# Editing a nanobody against ribonuclease VapC

The target is bacterial ribonuclease VapC: MILLDTNVLSALMRREADPVVVAWLDAQPPESIWTTAITVFEIRFGLEILAKGRKRKALEEAFASALAEDFDGRILAFDQAAADAAATIAARQREAGRTVEIRDVQIAGIAVARKATVTTRNTRHFAGTGITLIDPWAG

The starting nanobody, numbered sequentially like the target: EVKLVESGGGLVQPGGSLRLSCAASGSISRFLTVGWYRQTPGKQRDLVADIVLEAYEQYGDSVKGRFTISRDNTKNTVYLQMNSLKPEDTAVYYCYGIDAFGREYWGQGTQVTVSS

Co-folded model of the target and the binder:
Amino acid sequence: MILLDTNVLSALMRREADPVVVAWLDAQPPESIWTTAITVFEIRFGLEILAKGRKRKALEEAFASALAEDFDGRILAFDQAAADAAATIAARQREAGRTVEIRDVQIAGIAVARKATVTTRNTRHFAGTGITLIDPWAG
Amino acid sequence: EVKLVESGGGLVQPGGSLRLSCAASGSISRFLTVGWYRQTPGKQRDLVADIVLEAYEQYGDSVKGRFTISRDNTKNTVYLQMNSLKPEDTAVYYCYGIDAFGREYWGQGTQVTVSS
């Protein structure tokens, strides 16, 4: 189970999708590719910030298509098990003197609860959480 | 918490170029959008350019084709390359960001003056 973070998913939504990310994704079992409700919120909020017009509409359609076709409804919720894990992670990050970003600990909590790998360009954001991380651009 | 600090403003002749920099005291990856607004006295701030979701650039109509926004996550810096500057580009330019919770972050502003 591999969770695509916001920056990975947004790279797939470009008019010309990032070839590094596409190649990496094509090498993965299709049923192993998931995202989270946290990422869905971030992308939808980012799209709401974009000026109305053809570019925003095209990205909205690309996102809806990706969710339906590439993920086939494989979107993990931030449920109670994820929340319990996220609270533990957040407390440990605070004790370590690190800045606690709520979206990061929520995604990490989902990953811990589901024993999933997180794919992101921002691997430093998850440092010390103990989750498995992949940066598709690093390979 | 996170501070945004602009630099690179100044006086330039029409047709000239300037490059603005915005240094963040923390990671700019925390922002859903980061970019630039400008304000002339007595007017509202106008969008110049921003990068949404680390990937999607947007530009104000008056600067399309002349200005280019970029970001360097390693340096926590956002750049605005301004070419073919016109007197109407004279303004205070503000670095700007919005995080995932809708919180707004603004720099102190840097003056750009385009005058012969």

Every structure and effect described here comes from computational prediction, not from measurement.

## Leucine 32 to tyrosine

With leucine 32 to tyrosine in CDR1, the binder's predicted affinity decreases. Neither version has a reliable placement on the target, so contacts cannot explain why. The starting design remains the current lead.

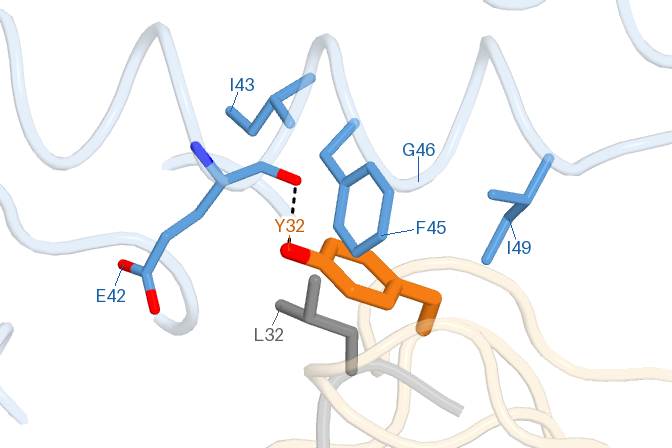
Leucine 32 to tyrosine near target Glu42, Phe45 and Ile49, with the old side chain gray, the new one orange and target residues blue. Each close-up shows one of several predicted models, with close polar atoms joined by dashes; the text follows the consensus of the predictions, so the two can differ.

## Glutamate 57 to tyrosine and aspartate 99 to phenylalanine

Swapping in tyrosine 57 and phenylalanine 99 is expected to weaken binding. Aromatic rings replace acids in CDR2 and CDR3, but the binder's placement stays uncertain, and both edits are dropped.

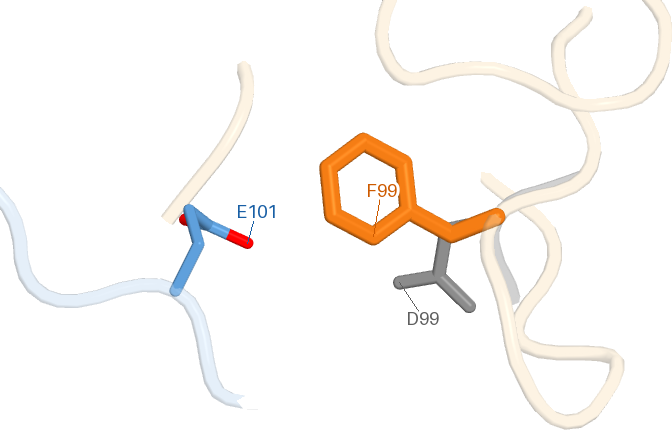
Aspartate 99 to phenylalanine, with target Glu101.

## Valine 52 to lysine

Per the model, valine 52 to lysine probably impairs recognition of the target. This CDR2 charge yields no dependable complex to interpret, so valine stays.

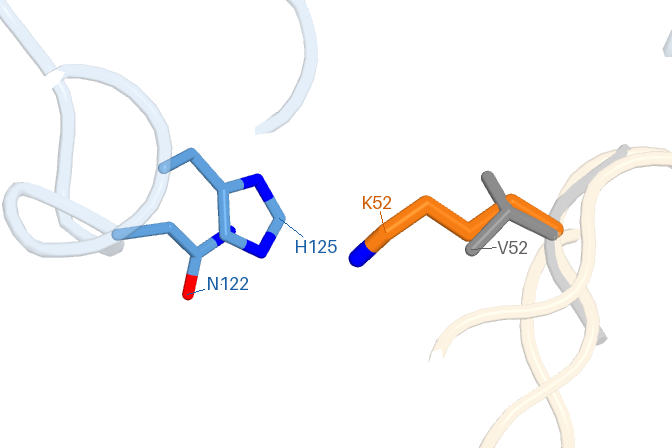
Valine 52 to lysine, with the old binder overlaid on the new pose, beside target Asn122 and His125.

## Isoleucine 98 to leucine and alanine 100 to serine

For leucine 98 with serine 100, both in CDR3, the model predicts improved binding. A well-defined complex appears. Binder Leu98 grazes target Phe45 and Ile49, while binder Ser100 rests against target Glu42 and hydrogen-bonds to it, which alanine's side chain cannot do. Either edit or both may be responsible, and the pair becomes the current lead.

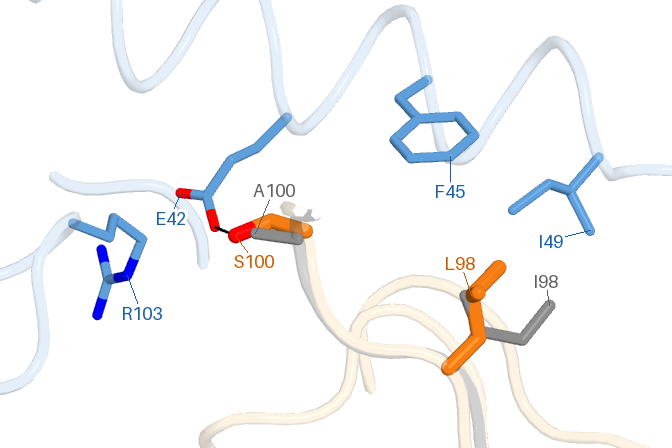
Isoleucine 98 to leucine and alanine 100 to serine, with target Glu42, Phe45 and Ile49.

## Tyrosine 56 to phenylalanine

Predicted affinity increases with tyrosine 56 to phenylalanine in CDR2. The tyrosine hydrogen-bonds to the backbone of target Ser10 and lies against Leu50 and Leu59. Phenylalanine loses that bond but nestles among target Ser10, Met13, Arg14 and Leu59, and binder Ala55 gains contact with Ser10 and a backbone hydrogen bond to Arg14. Removing the hydroxyl plausibly lets the ring settle into this partly nonpolar patch. The edit is kept.

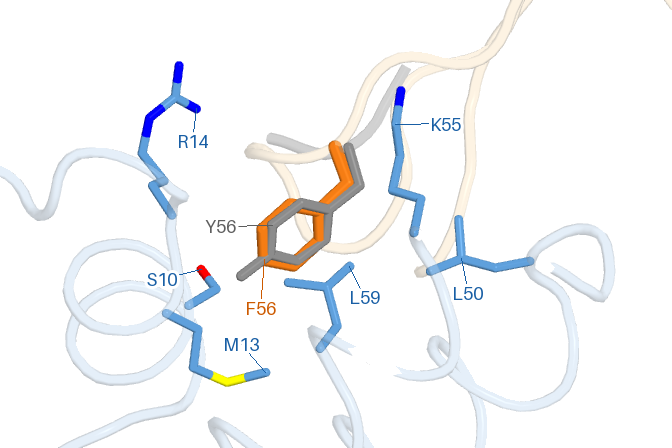
Tyrosine 56 to phenylalanine, with target Ser10, Met13, Arg14 and Leu59.

## Phenylalanine 56 to tyrosine and glutamate 57 to threonine

Restoring tyrosine 56 alongside threonine 57 is predicted to make a weaker binder. Tyrosine regains its bond to target Ser10 but leaves Met13. Threonine makes a backbone hydrogen bond to target Lys55, which the glutamate only brushes. Meanwhile, binder Ala55 loses its new contacts, and binder Leu53 its backbone bond to target Ser10. This fits a preference for phenylalanine, although threonine's share is unknown. Neither edit is retained.

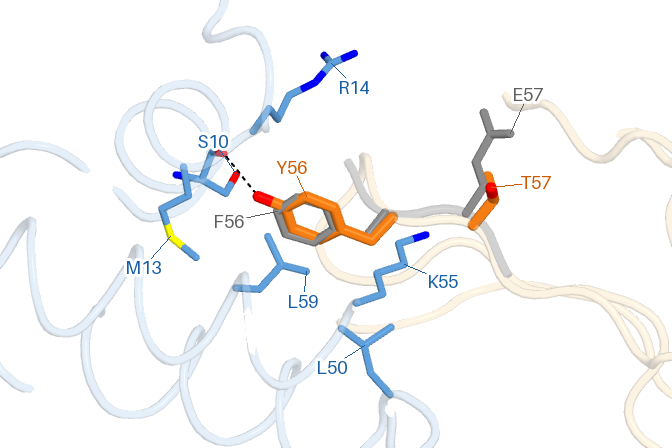
Phenylalanine 56 to tyrosine and glutamate 57 to threonine, with target Ser10, Met13 and Lys55.

## Phenylalanine 56 to tryptophan and glutamine 58 to threonine

According to the model, tryptophan 56 with threonine 58 probably impairs recognition severely. The larger ring abandons target Ser10, Met13 and Arg14 for Arg15, Lys55 and Ala58, keeping Leu59. Threonine bonds to target Lys55, whereas glutamine reaches Leu50 and the Ala51 backbone. Salt bridges form elsewhere, but binder Val52 and Leu53 lift off target Gly46, suggesting a disturbed fit. The current lead stands.

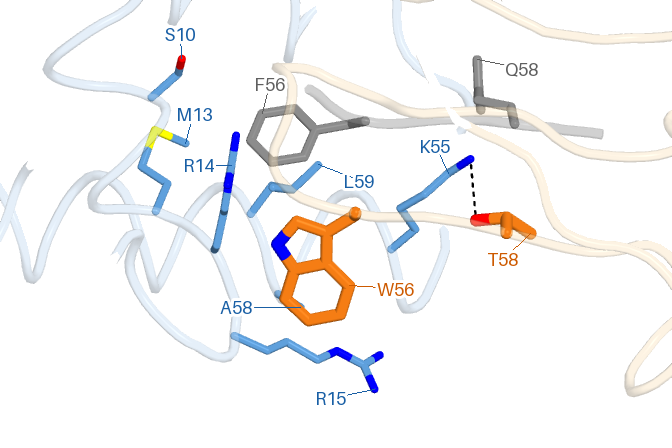
Phenylalanine 56 to tryptophan and glutamine 58 to threonine, with target Met13, Arg15, Lys55 and Leu59.

## Leucine 32 to valine and leucine 53 to lysine

The computed result for valine 32 with lysine 53 is greatly impaired binding. In the current lead, binder Leu32 covers target Glu42 and Phe45, and binder Leu53 fits against Ile43 and Gly46 on the same helix. The edited binder has no reliable placement. Shortening one side chain, charging the other, or both could spoil this packing, and the leucines stay.

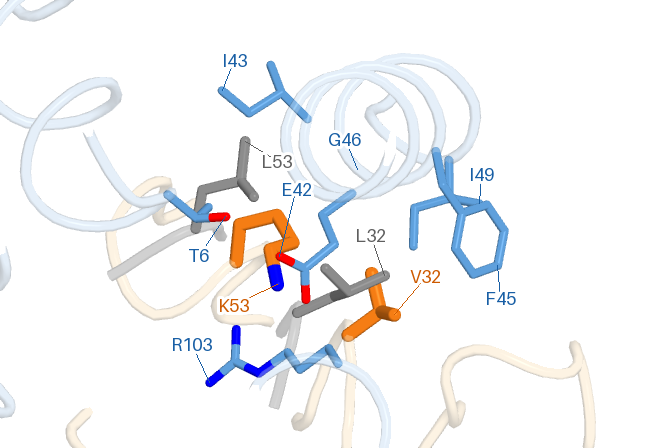
Leucine 32 to valine and leucine 53 to lysine, with target Glu42, Ile43, Phe45 and Gly46.

## Serine 27 to glutamate and serine 100 to arginine

Modelled affinity falls sharply with glutamate 27 and arginine 100. In CDR1, glutamate keeps serine's hydrogen bond to target His125 and adds a salt bridge to Arg124. Arginine, replacing a serine nestled against target Glu42, forms salt bridges with Glu42 and Asp104 and touches Arg103. However, binder Ser29 trades target Asn122 for His125, and binder Leu32 leaves Glu42. The new charge pairs apparently fail to repay this rearrangement, and the design is discarded.

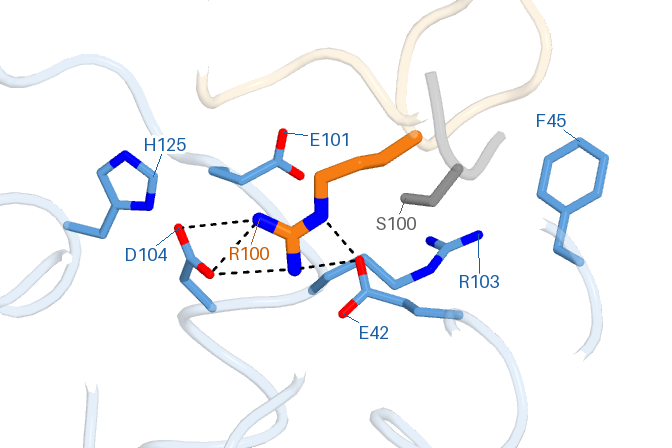
Serine 100 to arginine, with target Glu42, Arg103 and Asp104.

## Serine 29 to aspartate and glycine 102 to arginine

Introducing aspartate 29 and arginine 102 is expected to weaken binding. Aspartate replaces serine's hydrogen bond to target Asn122 with simple packing and pairs with Arg124. In CDR3, arginine leans on target Phe45, which glycine hardly reaches. Binder Ala55 again loses target Ser10 and Arg14, perhaps outweighing these gains. Both edits are dropped.

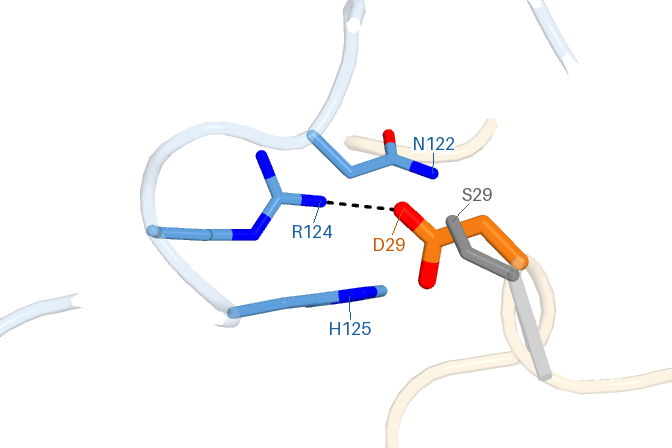
Serine 29 to aspartate, with target Asn122, Arg124 and His125.

## Alanine 55 to glutamate

Per the model, alanine 55 to glutamate probably enhances recognition. Alanine touches target Ser10 and makes a backbone hydrogen bond to Arg14. Glutamate extends across target Ser10, Ala11 and Arg14 and forms a salt bridge with that arginine. The charge likely helps because its partner is already within reach. The edit joins the current lead.

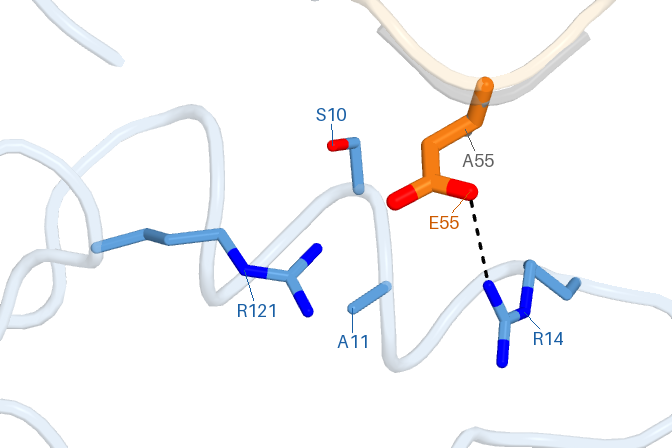
Alanine 55 to glutamate, with target Ser10, Ala11 and Arg14.

## Serine 27 to arginine and leucine 32 to phenylalanine

For arginine 27 with phenylalanine 32, the model predicts much poorer binding. Arginine touches target His125 without serine's hydrogen bond. Phenylalanine adds target Phe41 to leucine's contacts, and binder Arg30 gains salt bridges to target Glu42 and Asp104. Yet binder Leu53 and Ser100 lose their bonds to target Ser10 and Glu42, and binder Leu98 leaves Ile49. Added bulk may displace these neighbors. Neither edit is kept.

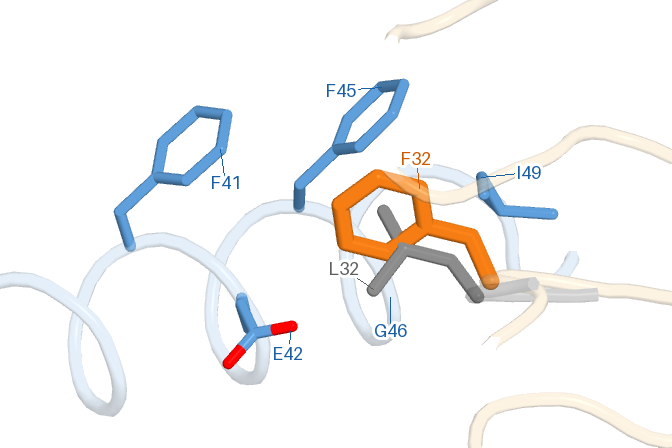
Leucine 32 to phenylalanine, with target Phe41, Glu42 and Phe45.

## Leucine 32 to isoleucine and glutamate 54 to glycine

Predicted affinity rises with isoleucine 32 and glycine 54. Isoleucine covers target Glu42 and Phe45 just as leucine does. Glycine gives up glutamate's faint contact with target Asn7 and Asn122, while binder Gln58 gains a hydrogen bond to the target Ile49 backbone. Altered branching or a more flexible CDR2 might improve the fit, but the effects cannot be separated. Both edits carry forward.

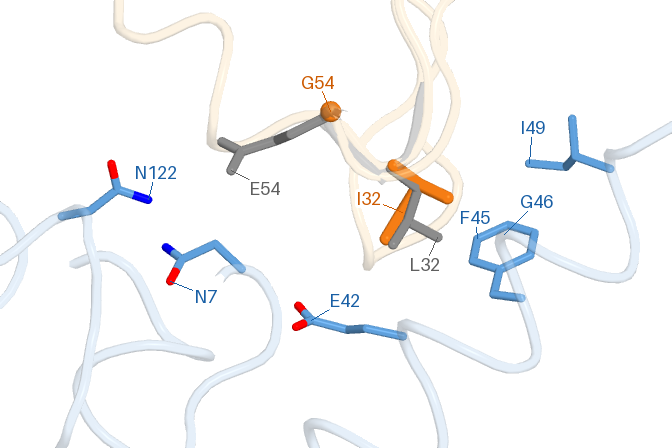
Leucine 32 to isoleucine and glutamate 54 to glycine, with target Asn7, Glu42, Phe45 and Asn122.

## Serine 100 to tryptophan

Swapping in tryptophan 100 is predicted to leave a far weaker binder. The ring lies against target Glu42 and Arg103 but lacks serine's hydrogen bond. CDR1 contacts also shift: binder Ser29 loses target Asn122, binder Arg30 its salt bridge to Glu101, and binder Ile32 its contact with Glu42. The arginine 100 design shows similar shifts, suggesting limited room here. Serine stays.

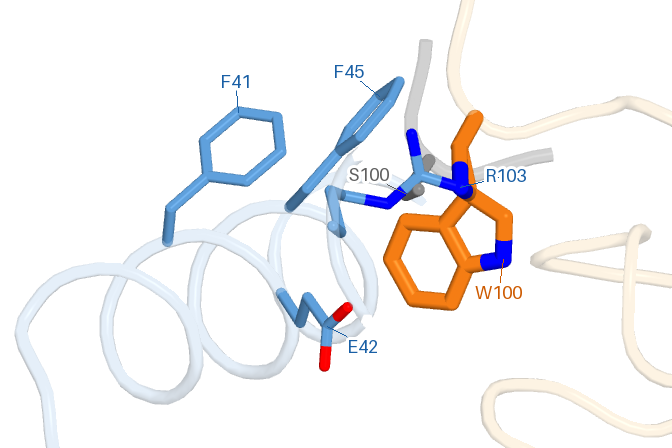
Serine 100 to tryptophan, with target Glu42 and Arg103.

## Glutamate 55 to tyrosine and phenylalanine 56 to leucine

The model indicates that tyrosine 55 with leucine 56 probably impairs recognition greatly. Tyrosine still touches target Ser10 and Arg14, but the salt bridge and backbone bond to Arg14 disappear. Leucine contacts target Leu50 and Leu59, missing Met13 and Arg14. Binder Leu53 and Gln58 also lose bonds to target Ser10 and Ile49, respectively. Both edits plausibly loosen CDR2, and the current lead stands.

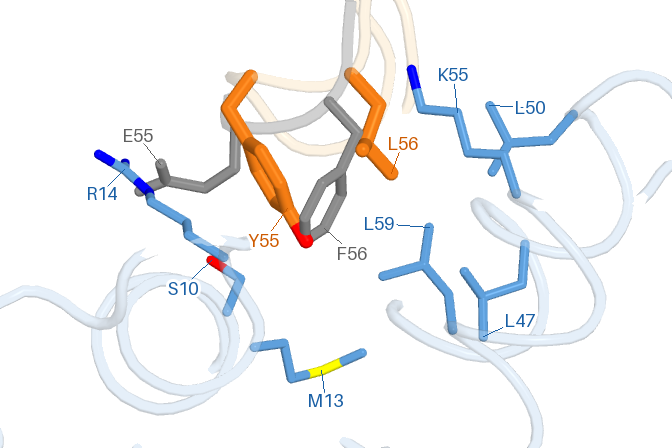
Glutamate 55 to tyrosine and phenylalanine 56 to leucine, with target Ser10, Met13, Arg14 and Leu59.

## Valine 52 to threonine

The computed result for valine 52 to threonine is severely impaired binding. Valine sits against target Gly46 and Leu50, whereas the threonine design has no reliable placement. Threonine is similar in shape but exchanges a methyl for a hydroxyl, so this site probably needs a nonpolar side chain. Valine is retained.

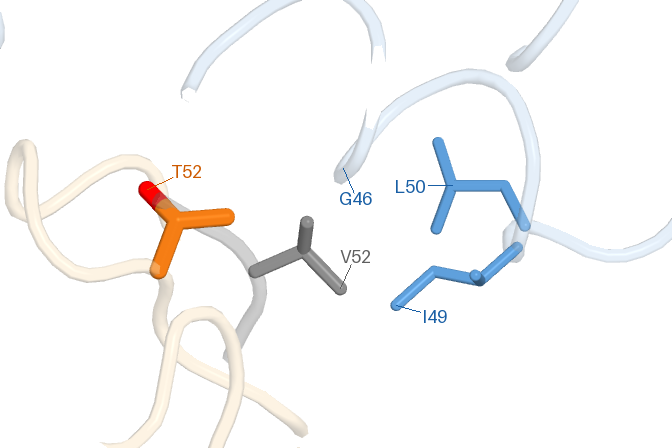
Valine 52 to threonine, with target Gly46, Ile49 and Leu50.

## The resulting design

The best design carries Ile32, Gly54, Glu55, Phe56, Leu98 and Ser100. It has a confidently modelled interface and is predicted to bind far better than the start.

Its sequence is: EVKLVESGGGLVQPGGSLRLSCAASGSISRFITVGWYRQTPGKQRDLVADIVLGEFEQYGDSVKGRFTISRDNTKNTVYLQMNSLKPEDTAVYYCYGLDSFGREYWGQGTQVTVSS

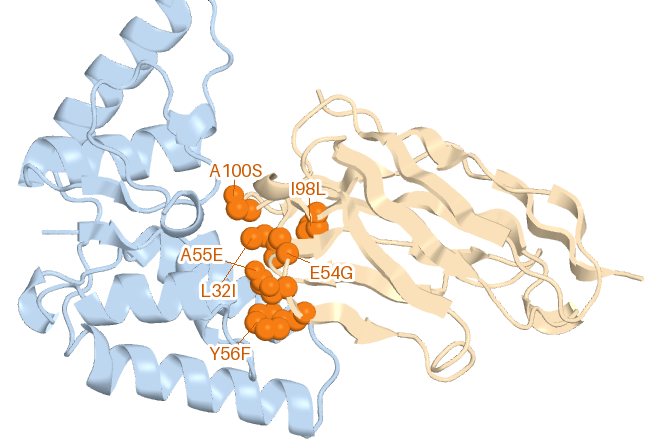
The final complex, with the target pale blue, the binder pale orange and side chains that differ from the start as orange spheres.

## What VapC wants from a binder

The predictions favor medium-sized aliphatic side chains along the target helix spanning Glu42 to Ile49. Binder Ile32, Val52, Leu53 and Leu98 supply this packing, while the small Ser100 hydrogen-bonds to target Glu42.

Around target Ser10 to Arg14, they favor binder Glu55 pairing with Arg14, and binder Phe56 against Met13, Arg14 and Leu59. At the edges, binder Ser27, Ser29 and Arg30 meet target His125, Asn122 and Glu101, respectively, and binder Gln58 bonds to the backbone of target Ile49 and Ala51.

The predictions argue against polarity at binder position 52, bulk at 100 and tyrosine at 56. Aromatic rings at 32, lysine at 53, and tryptophan or leucine at 56 also look unfavorable, though that evidence comes from paired edits or uncertain complexes. New salt bridges appear worthwhile only when the surrounding packing and hydrogen bonds survive.